# Designing a minibinder for a Bacillus DUF2533 protein

The target is a DUF2533 domain-containing protein from Bacillus sp. V5-8f, possibly just one domain of it. The binding site combines helical surfaces, bearing both charged and hydrophobic side chains, with an adjoining loop.

Target sequence: MSVHKDLIKHANKQHRTYKQFEALDEQRERYIDEAVSLCQQDKPFTTDKINEVTDKINLLATLRVVPSRKHVTPEMIKEYVNKFSSK

Starting binder, 93 residues: SEIIRRLIRLAREIIELYERGDKRDAIRVLRRLYNEVKRIAGITGNEDAEIIKRALKRILREADEEDALFRSYNEEDVLIILKFILQFIRSLA

In silico complex, binder last:
């Protein structure tokens, strides 16, 4: 029955898409952690790598199967570090 | 199976609680679902159960962060993931 084959094919595509998102989201987390660490040390940092991955995630998110992610600015990194450092 | 039907009921309850704004209760039920899936994944080694476990853990981790300016999902995105998890659990049946 072609409906059954279509359901299996659709489920497999969703699984692959989620795994792609997962790998990208983990990579984004690593770049965020790097930027936070540099900011905490008062060293120069950028959010370019974070946002390159963010763009890839958001391209996947157009499929409405995985979530989107916000672009990150250096100001957001600084605000995060300042808030948790003063606690 | 009985286990899968229970997981489906939990996932639906989470979505319903989240949609009506009862996020505290939604997170509580989500922890129950996570613990059930974690147990199944640990016993069976099932790859799909591992994927569901990681997706649930990702939501729980973001719910536990007090201020995650750039790491948290917005409300619409949480529902997208929850609905994906529900569909994924159904595919195990």
């Amino acid at each position: 029955m072609s409906v059954h084959k279509d359901l299996i094919k659709h489920a497999n595509k969703q699984h692959r898409t989620y795994k792609q998102f997962e790998a990208l989201d983990e990579q984004r987390e690593r770049y965020i952690d790097e930027a936070v660490s540099l900011c905490q040390q008062d060293k120069p940092f950028t959010t370019d790598k974070i946002n390159e991955v963010t763009d890839k995630i958001n391209l996947l998110a157009t499929l409405r199967v995985v979530p989107s992610r916000k672009h990150v600015t250096p100001e957001m990194i600084k605000e995060y570090v300042n808030k948790f450092s003063s606690k | 199976s009985e286990i899968i039907r229970r997981l489906i009921r939990l996932a639906r309850e989470i979505i319903e609680l989240y949609e009506r704004g009862d996020k505290r209760d939604a997170i509580r039920v989500l922890r129950r679902l996570y613990n059930e899936v974690k147990r199944i994944a640990g016993i069976t080694g099932n790859e799909d159960a591992e994927i569901i476990k990681r997706a649930l853990k990702r939501i729980l981790r973001e719910a536990d962060e007090e201020d995650a300016l750039f790491r948290s999902y917005n409300e619409e995105d949480v529902l997208i993931i929850l609905k994906f998890i529900l569909q994924f659990i159904r595919s195990l049946a």

The binder meets this site with helix 3, helix 4 and the loop between them. All structures and binding effects here are computational predictions, not experimental measurements. Each candidate carries binder mutations and is compared with the working design, the best so far.

## R58Y and I80M

Q: What happens with R58Y in helix 3 and I80M in helix 4?

A: The predicted effect is strongly negative. Binder Arg58 forms salt bridges with target Glu22, Asp25 and Glu26, and binder Ile80 rests on target Val65 and Val66. The candidate cannot be placed reliably, leaving its contacts and the cause unknown. The starting binder remains the working design.

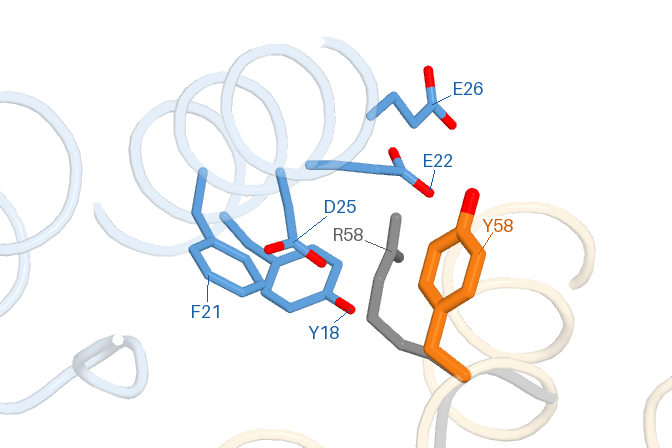
R58Y, laid onto the earlier design's pose near target Glu22, Asp25 and Glu26, with the old side chain gray, the new one orange and target residues blue. These views use one predicted model apiece and draw its polar contacts as dashes; a bond that most other predictions lack is treated as absent in the text.

## Y73W and D77T

Q: How do Y73W in the loop and D77T in helix 4 fare?

A: They are computed to be unfavorable and are dropped. Binder Tyr73 lies against target Pro67 and Arg69, whereas tryptophan finds no lasting partner. Threonine at 77 still touches target Pro67 but loses the aspartate's hydrogen bonds to target Ser68, including its backbone. Either loss could loosen the hold on the target's loop.

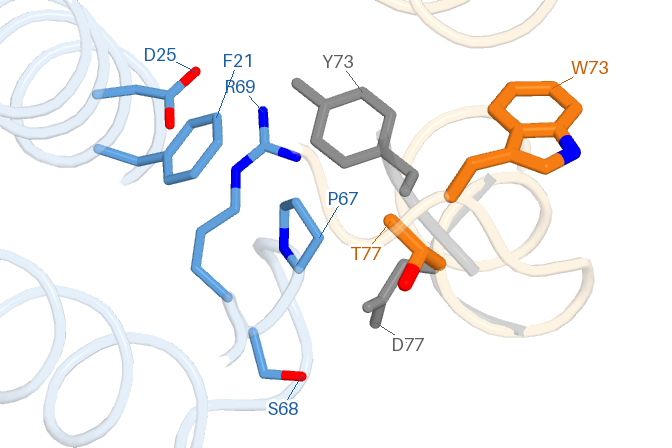
Y73W and D77T near target Pro67, Ser68 and Arg69.

## L69G and Y73E

Q: What follows from the loop mutations L69G and Y73E?

A: This candidate is less likely to bind, by the model, and is set aside. Glycine gives up the leucine's packing on target Glu79 and only grazes target Lys70. Glutamate at 73 also meets that lysine, leaving target Pro67 and Arg69. Reduced packing and a more flexible binder loop are plausible causes.

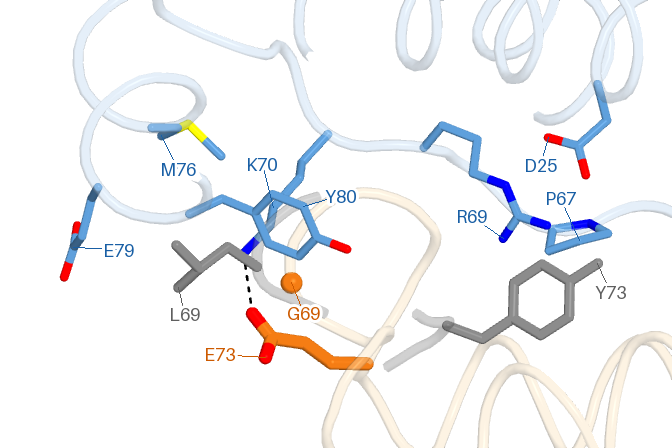
L69G and Y73E near target Pro67, Arg69, Lys70 and Glu79.

## I51L and S72K

Q: What do I51L in helix 3 and S72K in the loop do?

A: Predicted binding is essentially unchanged, so neither is kept. Leucine preserves the isoleucine's contacts with target Tyr18 and Lys19 and adds His15. Position 72 goes from a glancing contact to a backbone hydrogen bond with target Arg69. Binder Gln87 loses its hydrogen bond to target Gln14, perhaps offsetting these gains.

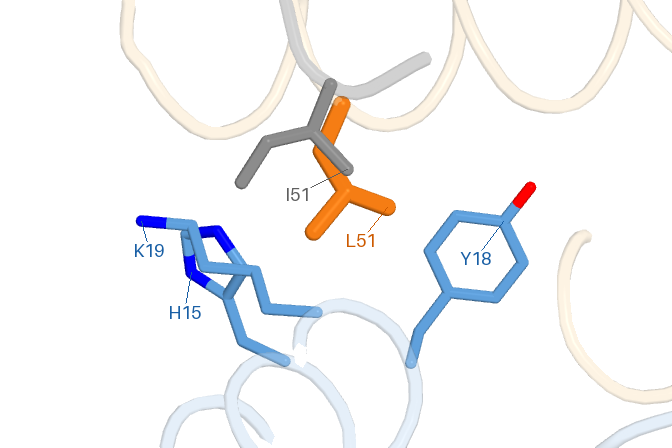
I51L beside target His15, Tyr18 and Lys19.

## Y73K and F88L

Q: How does the binder respond to Y73K in the loop and F88L in helix 4?

A: The predicted effect is neutral, and the working design stays. Lysine at 73 keeps contact with target Arg69 and trades Pro67 for Lys70. The smaller leucine at 88 scarcely reaches target His15, which binder Ile51 now touches. Neither aromatic ring appears indispensable.

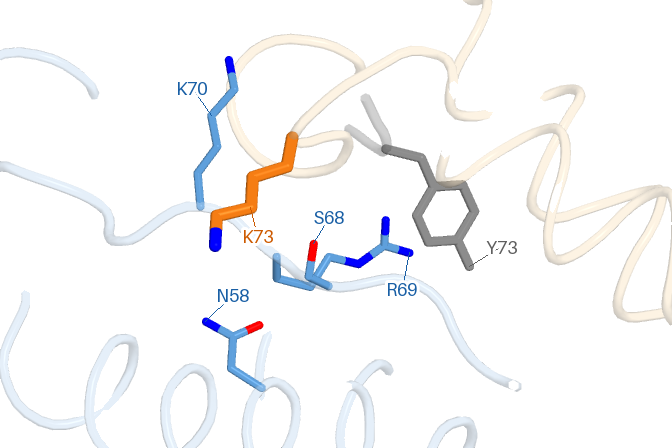
Y73K near target Arg69 and Lys70, with the old binder laid onto the new pose.

## R54Q and Y73I

Q: What comes of R54Q in helix 3 with Y73I in the loop?

A: The pair is predicted to diminish binding sharply and is discarded. Glutamine lacks the charge for binder Arg54's salt bridge to target Glu22, and isoleucine replaces the ring lying on target Pro67 and Arg69. No dependable arrangement emerges to show which change matters.

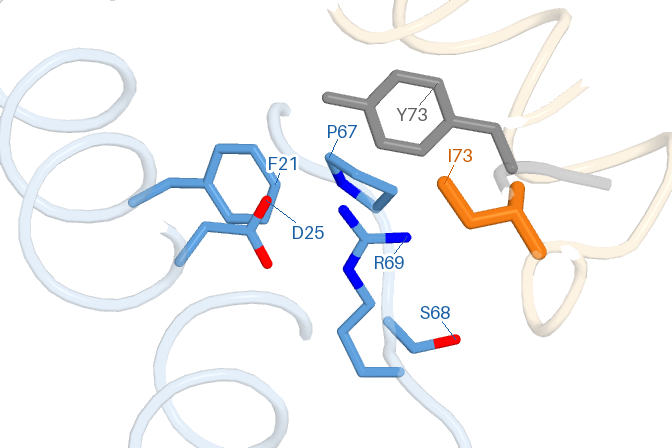
Y73I near target Pro67, Ser68 and Arg69.

## I81V and F84Y

Q: What is the result of I81V and F84Y, both in helix 4?

A: They are computed to be favorable, and both enter the working design. Valine keeps the isoleucine's contact with target Pro67. Tyrosine at 84 stays on target Gln14 and Tyr18, leaves Val65, and gains packing and a hydrogen bond with His15. Its hydroxyl may suit this partly polar patch, though the gain could equally come from valine.

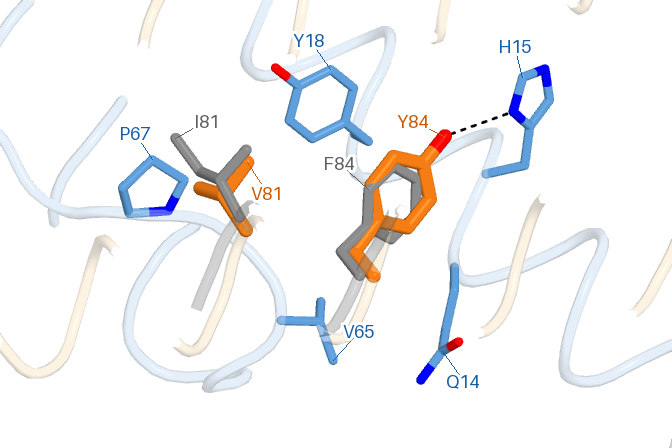
I81V and F84Y near target Gln14, His15, Tyr18, Val65 and Pro67.

## R71Y and Y84F

Q: What about R71Y in the loop, with Y84F restoring the original helix 4 residue?

A: The predicted effect is positive, and both are adopted. Tyrosine at 71 forfeits the arginine's salt bridge to target Glu29 but packs against target Glu29, Ile32 and Arg69, retaining the backbone hydrogen bond to Arg69. A broad ring may cover this mixed surface better. Phenylalanine at 84 stays on target Gln14 and Tyr18 but releases His15, so that hydrogen bond seems dispensable.

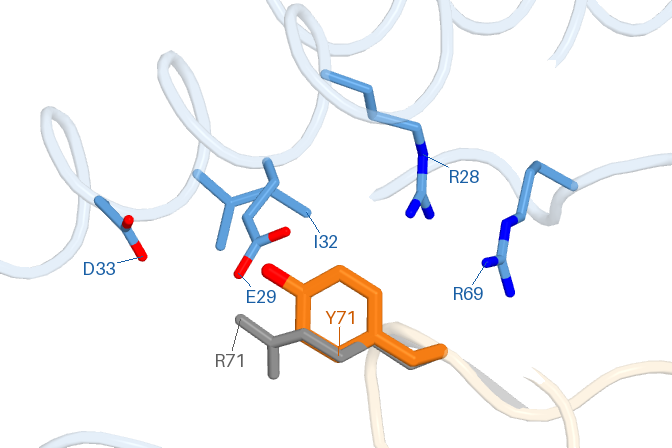
R71Y beside target Glu29, Ile32 and Arg69.

## F70M and V81Y

Q: How do F70M in the loop and V81Y in helix 4 compare?

A: The candidate is far less likely to bind, by the model, and is dropped. Binder Phe70 nestles among target Ile32, Val72, Met76, Ile77 and Tyr80. Methionine keeps the backbone hydrogen bond to target Arg28 but packs only against Ile32 and Tyr80, suggesting an underfilled pocket. Tyrosine at 81 retains target Pro67 and adds a hydrogen bond to target Tyr18, though its bulk may also disturb the fit.

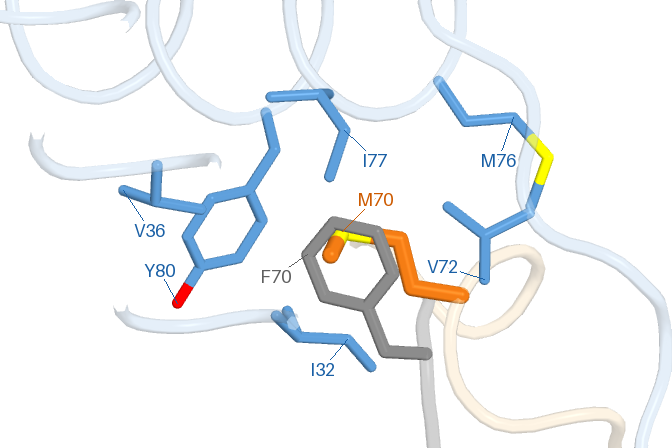
F70M among target Ile32, Val72, Met76, Ile77 and Tyr80.

## E76D and I80P

Q: What happens when helix 4 receives E76D and I80P?

A: Binding is predicted to diminish greatly, so neither is retained. Position 76 has no persistent target contact before or after. Proline at 80 touches target Arg64 in place of the isoleucine's Val65 and Val66. Lacking a backbone NH, it may also distort the helix.

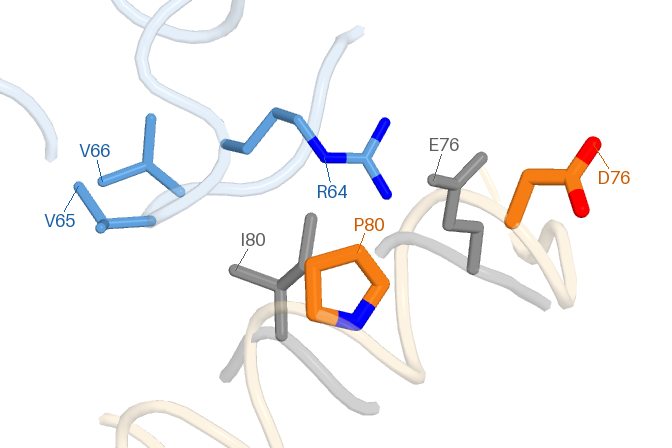
E76D and I80P near target Arg64, Val65 and Val66.

## R61K and D77P

Q: How does R61K in helix 3 fare alongside D77P in helix 4?

A: The pair is computed to be highly unfavorable and is left behind. Lysine preserves the charge with which binder Arg61 pairs with target Glu29, but proline cannot reproduce binder Asp77's hydrogen bonds to target Ser68. That makes proline the likelier cause, although the modelled complex is too uncertain to confirm it.

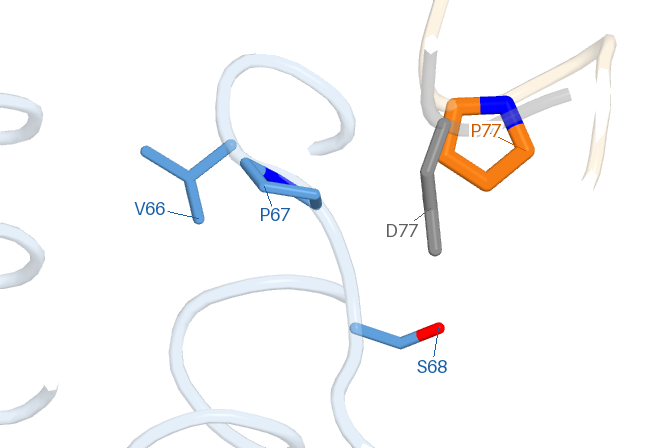
D77P near target Val66, Pro67 and Ser68.

## D48Y and E66W

Q: What do D48Y in helix 3 and E66W in the loop bring?

A: Their predicted effect is negative, and the working design stands. Tyrosine packs on target His15, which the aspartate only brushes. Tryptophan extends the glutamate's contact with target Phe84 to target Tyr80 and Lys83. This added packing does not explain the decline.

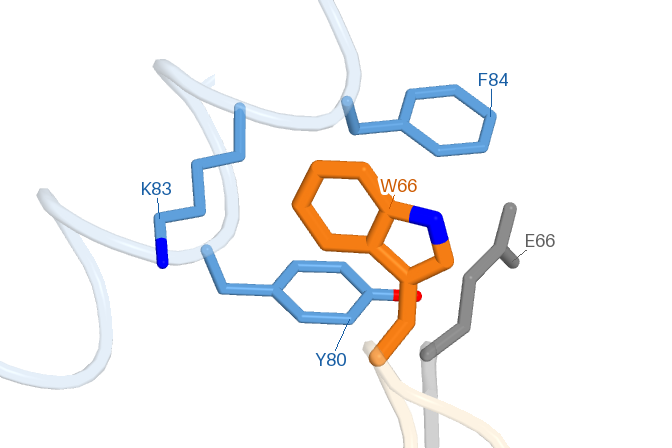
E66W beside target Tyr80, Lys83 and Phe84.

## R58D and F88R

Q: What follows from R58D in helix 3 and F88R in helix 4?

A: Together they are predicted to boost binding, and both are carried forward. Binder Arg58 bridges to target Glu22, Asp25 and Glu26 but sits near the like-charged target Arg69. Aspartate reverses this, pairing with Arg69 while lying close to Asp25. Arginine at 88 only skims target Ala11 and Gln14, and binder Glu47 and Ile51 take over the phenylalanine's contact with target His15. The new charge pair may help, but neither mutation is tested alone.

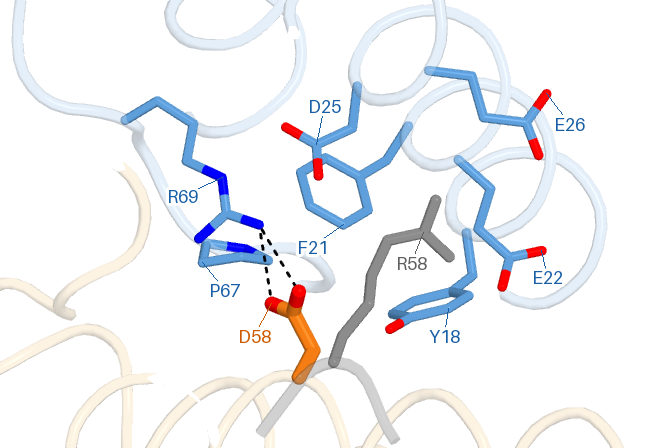
R58D near target Glu22, Asp25, Glu26 and Arg69.

## Y71F and F84W

Q: What is the effect of Y71F in the loop and F84W in helix 4?

A: By the model, binding becomes much less likely, and both are dropped. Phenylalanine lacks the hydroxyl of binder Tyr71, which now hydrogen-bonds to target Glu29. Tryptophan may be too large for binder Phe84's place against target Gln14, Tyr18 and Val65. Without a trustworthy structure, both explanations are tentative.

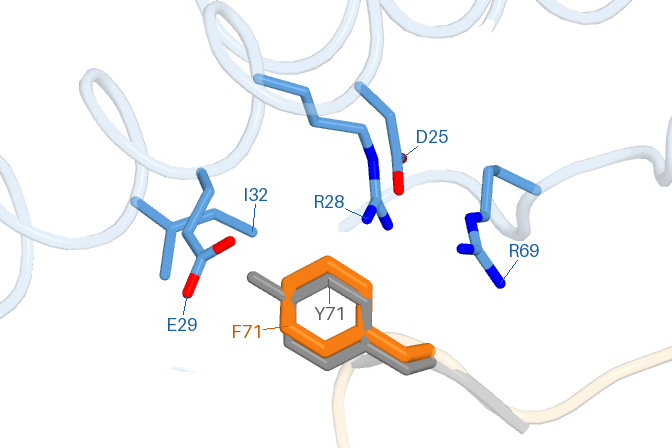
Y71F near target Glu29, Ile32 and Arg69.

## A55P and F70W

Q: How do A55P in helix 3 and F70W in the loop turn out?

A: The predicted effect is severely negative, so the working design is unchanged. Proline could kink the helix where binder Ala55 meets target Tyr18, and tryptophan could overfill binder Phe70's hydrophobic pocket. The candidate has no clear placement from which to judge either.

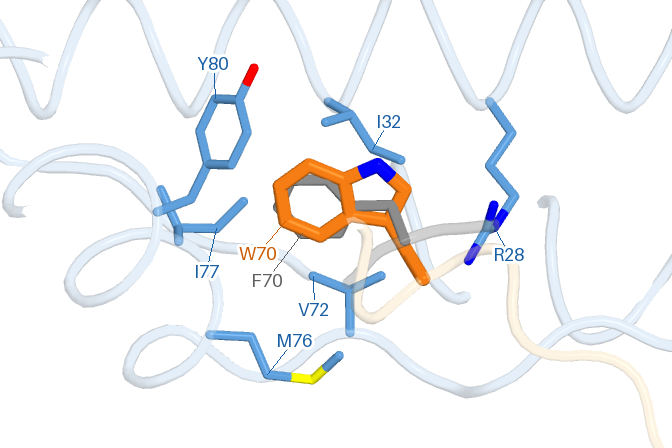
F70W near target Ile32, Val72, Met76, Ile77 and Tyr80.

## R54A and Q87N

Q: What results from R54A in helix 3 and Q87N in helix 4?

A: They are computed to be roughly neutral and are not adopted. Alanine loses the salt bridge to target Glu22, and the shorter asparagine loses the hydrogen bond to target Gln14. Binder Glu47's bridge to target Lys19 also disappears. These polar links seem to contribute little here.

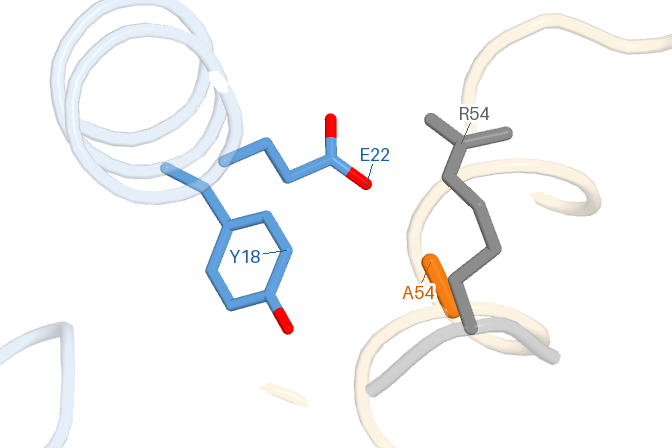
R54A near target Tyr18 and Glu22.

## D67R and Y73D

Q: What do the loop mutations D67R and Y73D do?

A: They are predicted to diminish binding markedly and are discarded. Binder Asp67 has no regular partner, while arginine reaches target Glu29 and Asp33 through salt bridges. Aspartate at 73 loses the tyrosine's contact with target Pro67, and binder Tyr71 stops packing on target Glu29. The new bridges may pull the binder loop out of position.

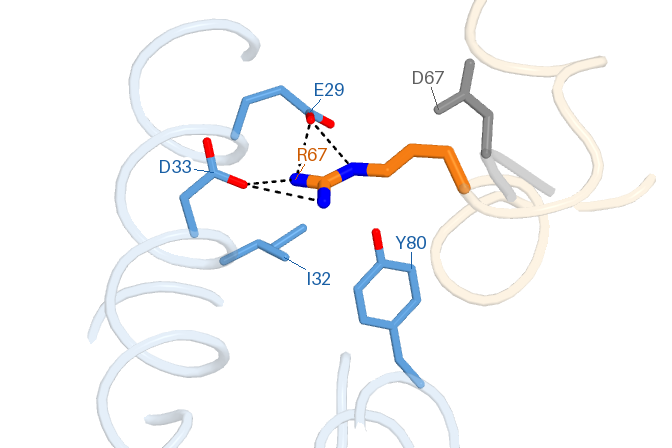
D67R near target Glu29, Asp33 and Tyr80.

## I51L and D67R

Q: What happens when D67R is paired with I51L in helix 3?

A: This combination is computed to be very unfavorable and is not kept. Leucine holds target His15 and Tyr18 but loses Lys19. Arginine again bridges to target Glu29 and Asp33 and also hydrogen-bonds to target Tyr80, while binder Arg61 loses its bridge to Glu29. The newcomer may be displacing more useful interactions.

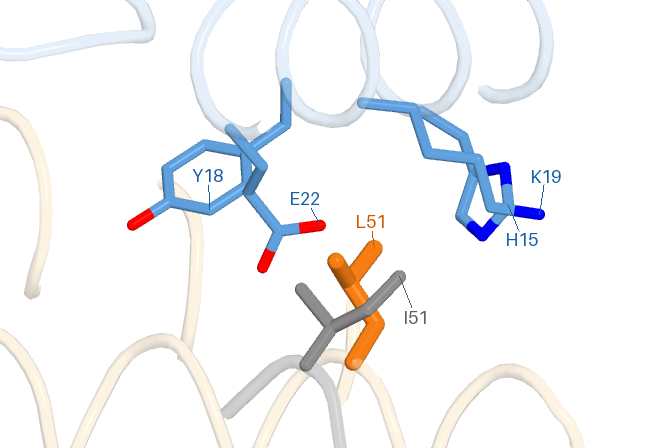
I51L near target His15, Tyr18 and Lys19.

## I51L and D64S

Q: How does I51L fare with D64S in the loop?

A: The candidate is about as likely to bind, by the model, and the working design stays. Leucine again keeps target His15 and Tyr18 without Lys19, and neither residue at 64 makes sustained target contact. Since leucine is tolerated here, D67R probably explains the previous candidate's decline.

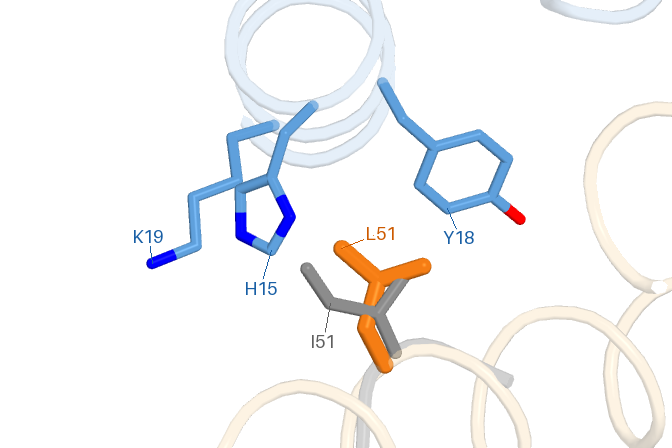
I51L beside target His15, Tyr18 and Lys19.

## What this target wants from a binder

The best design carries R58D, R71Y, I81V and F88R. It has a confidently modelled interface and is predicted to be far more likely to bind than the starting binder.

Final sequence: SEIIRRLIRLAREIIELYERGDKRDAIRVLRRLYNEVKRIAGITGNEDAEIIKRALKDILREADEEDALFYSYNEEDVLIVLKFILQRIRSLA

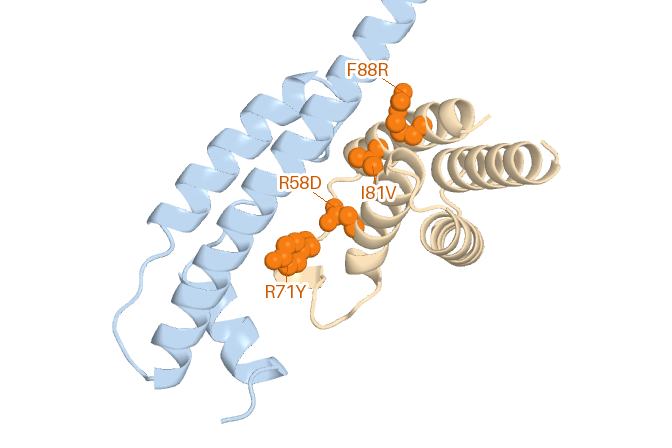
The whole final complex, with the target pale blue, the binder pale orange and side chains that differ from the start as orange spheres.

Because mutations come in pairs, preferences at single positions are inferences. In the binder's loop, the predictions favor phenylalanine at 70, filling the pocket of target Ile32, Val72, Met76, Ile77 and Tyr80. They also favor tyrosine at 71, combining packing with a hydrogen bond to target Glu29. At 73, tyrosine is the safest choice, though lysine is tolerated in one pairing.

In helix 4, they favor aspartate at 77 for hydrogen bonding to target Ser68, and isoleucine at 80 and valine at 81 against the target's loop. Phenylalanine or tyrosine at 84 suits target Gln14 and Tyr18, while 88 need not be aromatic. In helix 3, they favor isoleucine or leucine at 51 and alanine at 55 against target Tyr18, with aspartate at 58 facing target Arg69.

The predictions argue against proline in these helices, arginine at 67, and tryptophan at 66, 70, 73 or 84. They reward a close fit more consistently than extra bulk or additional salt bridges.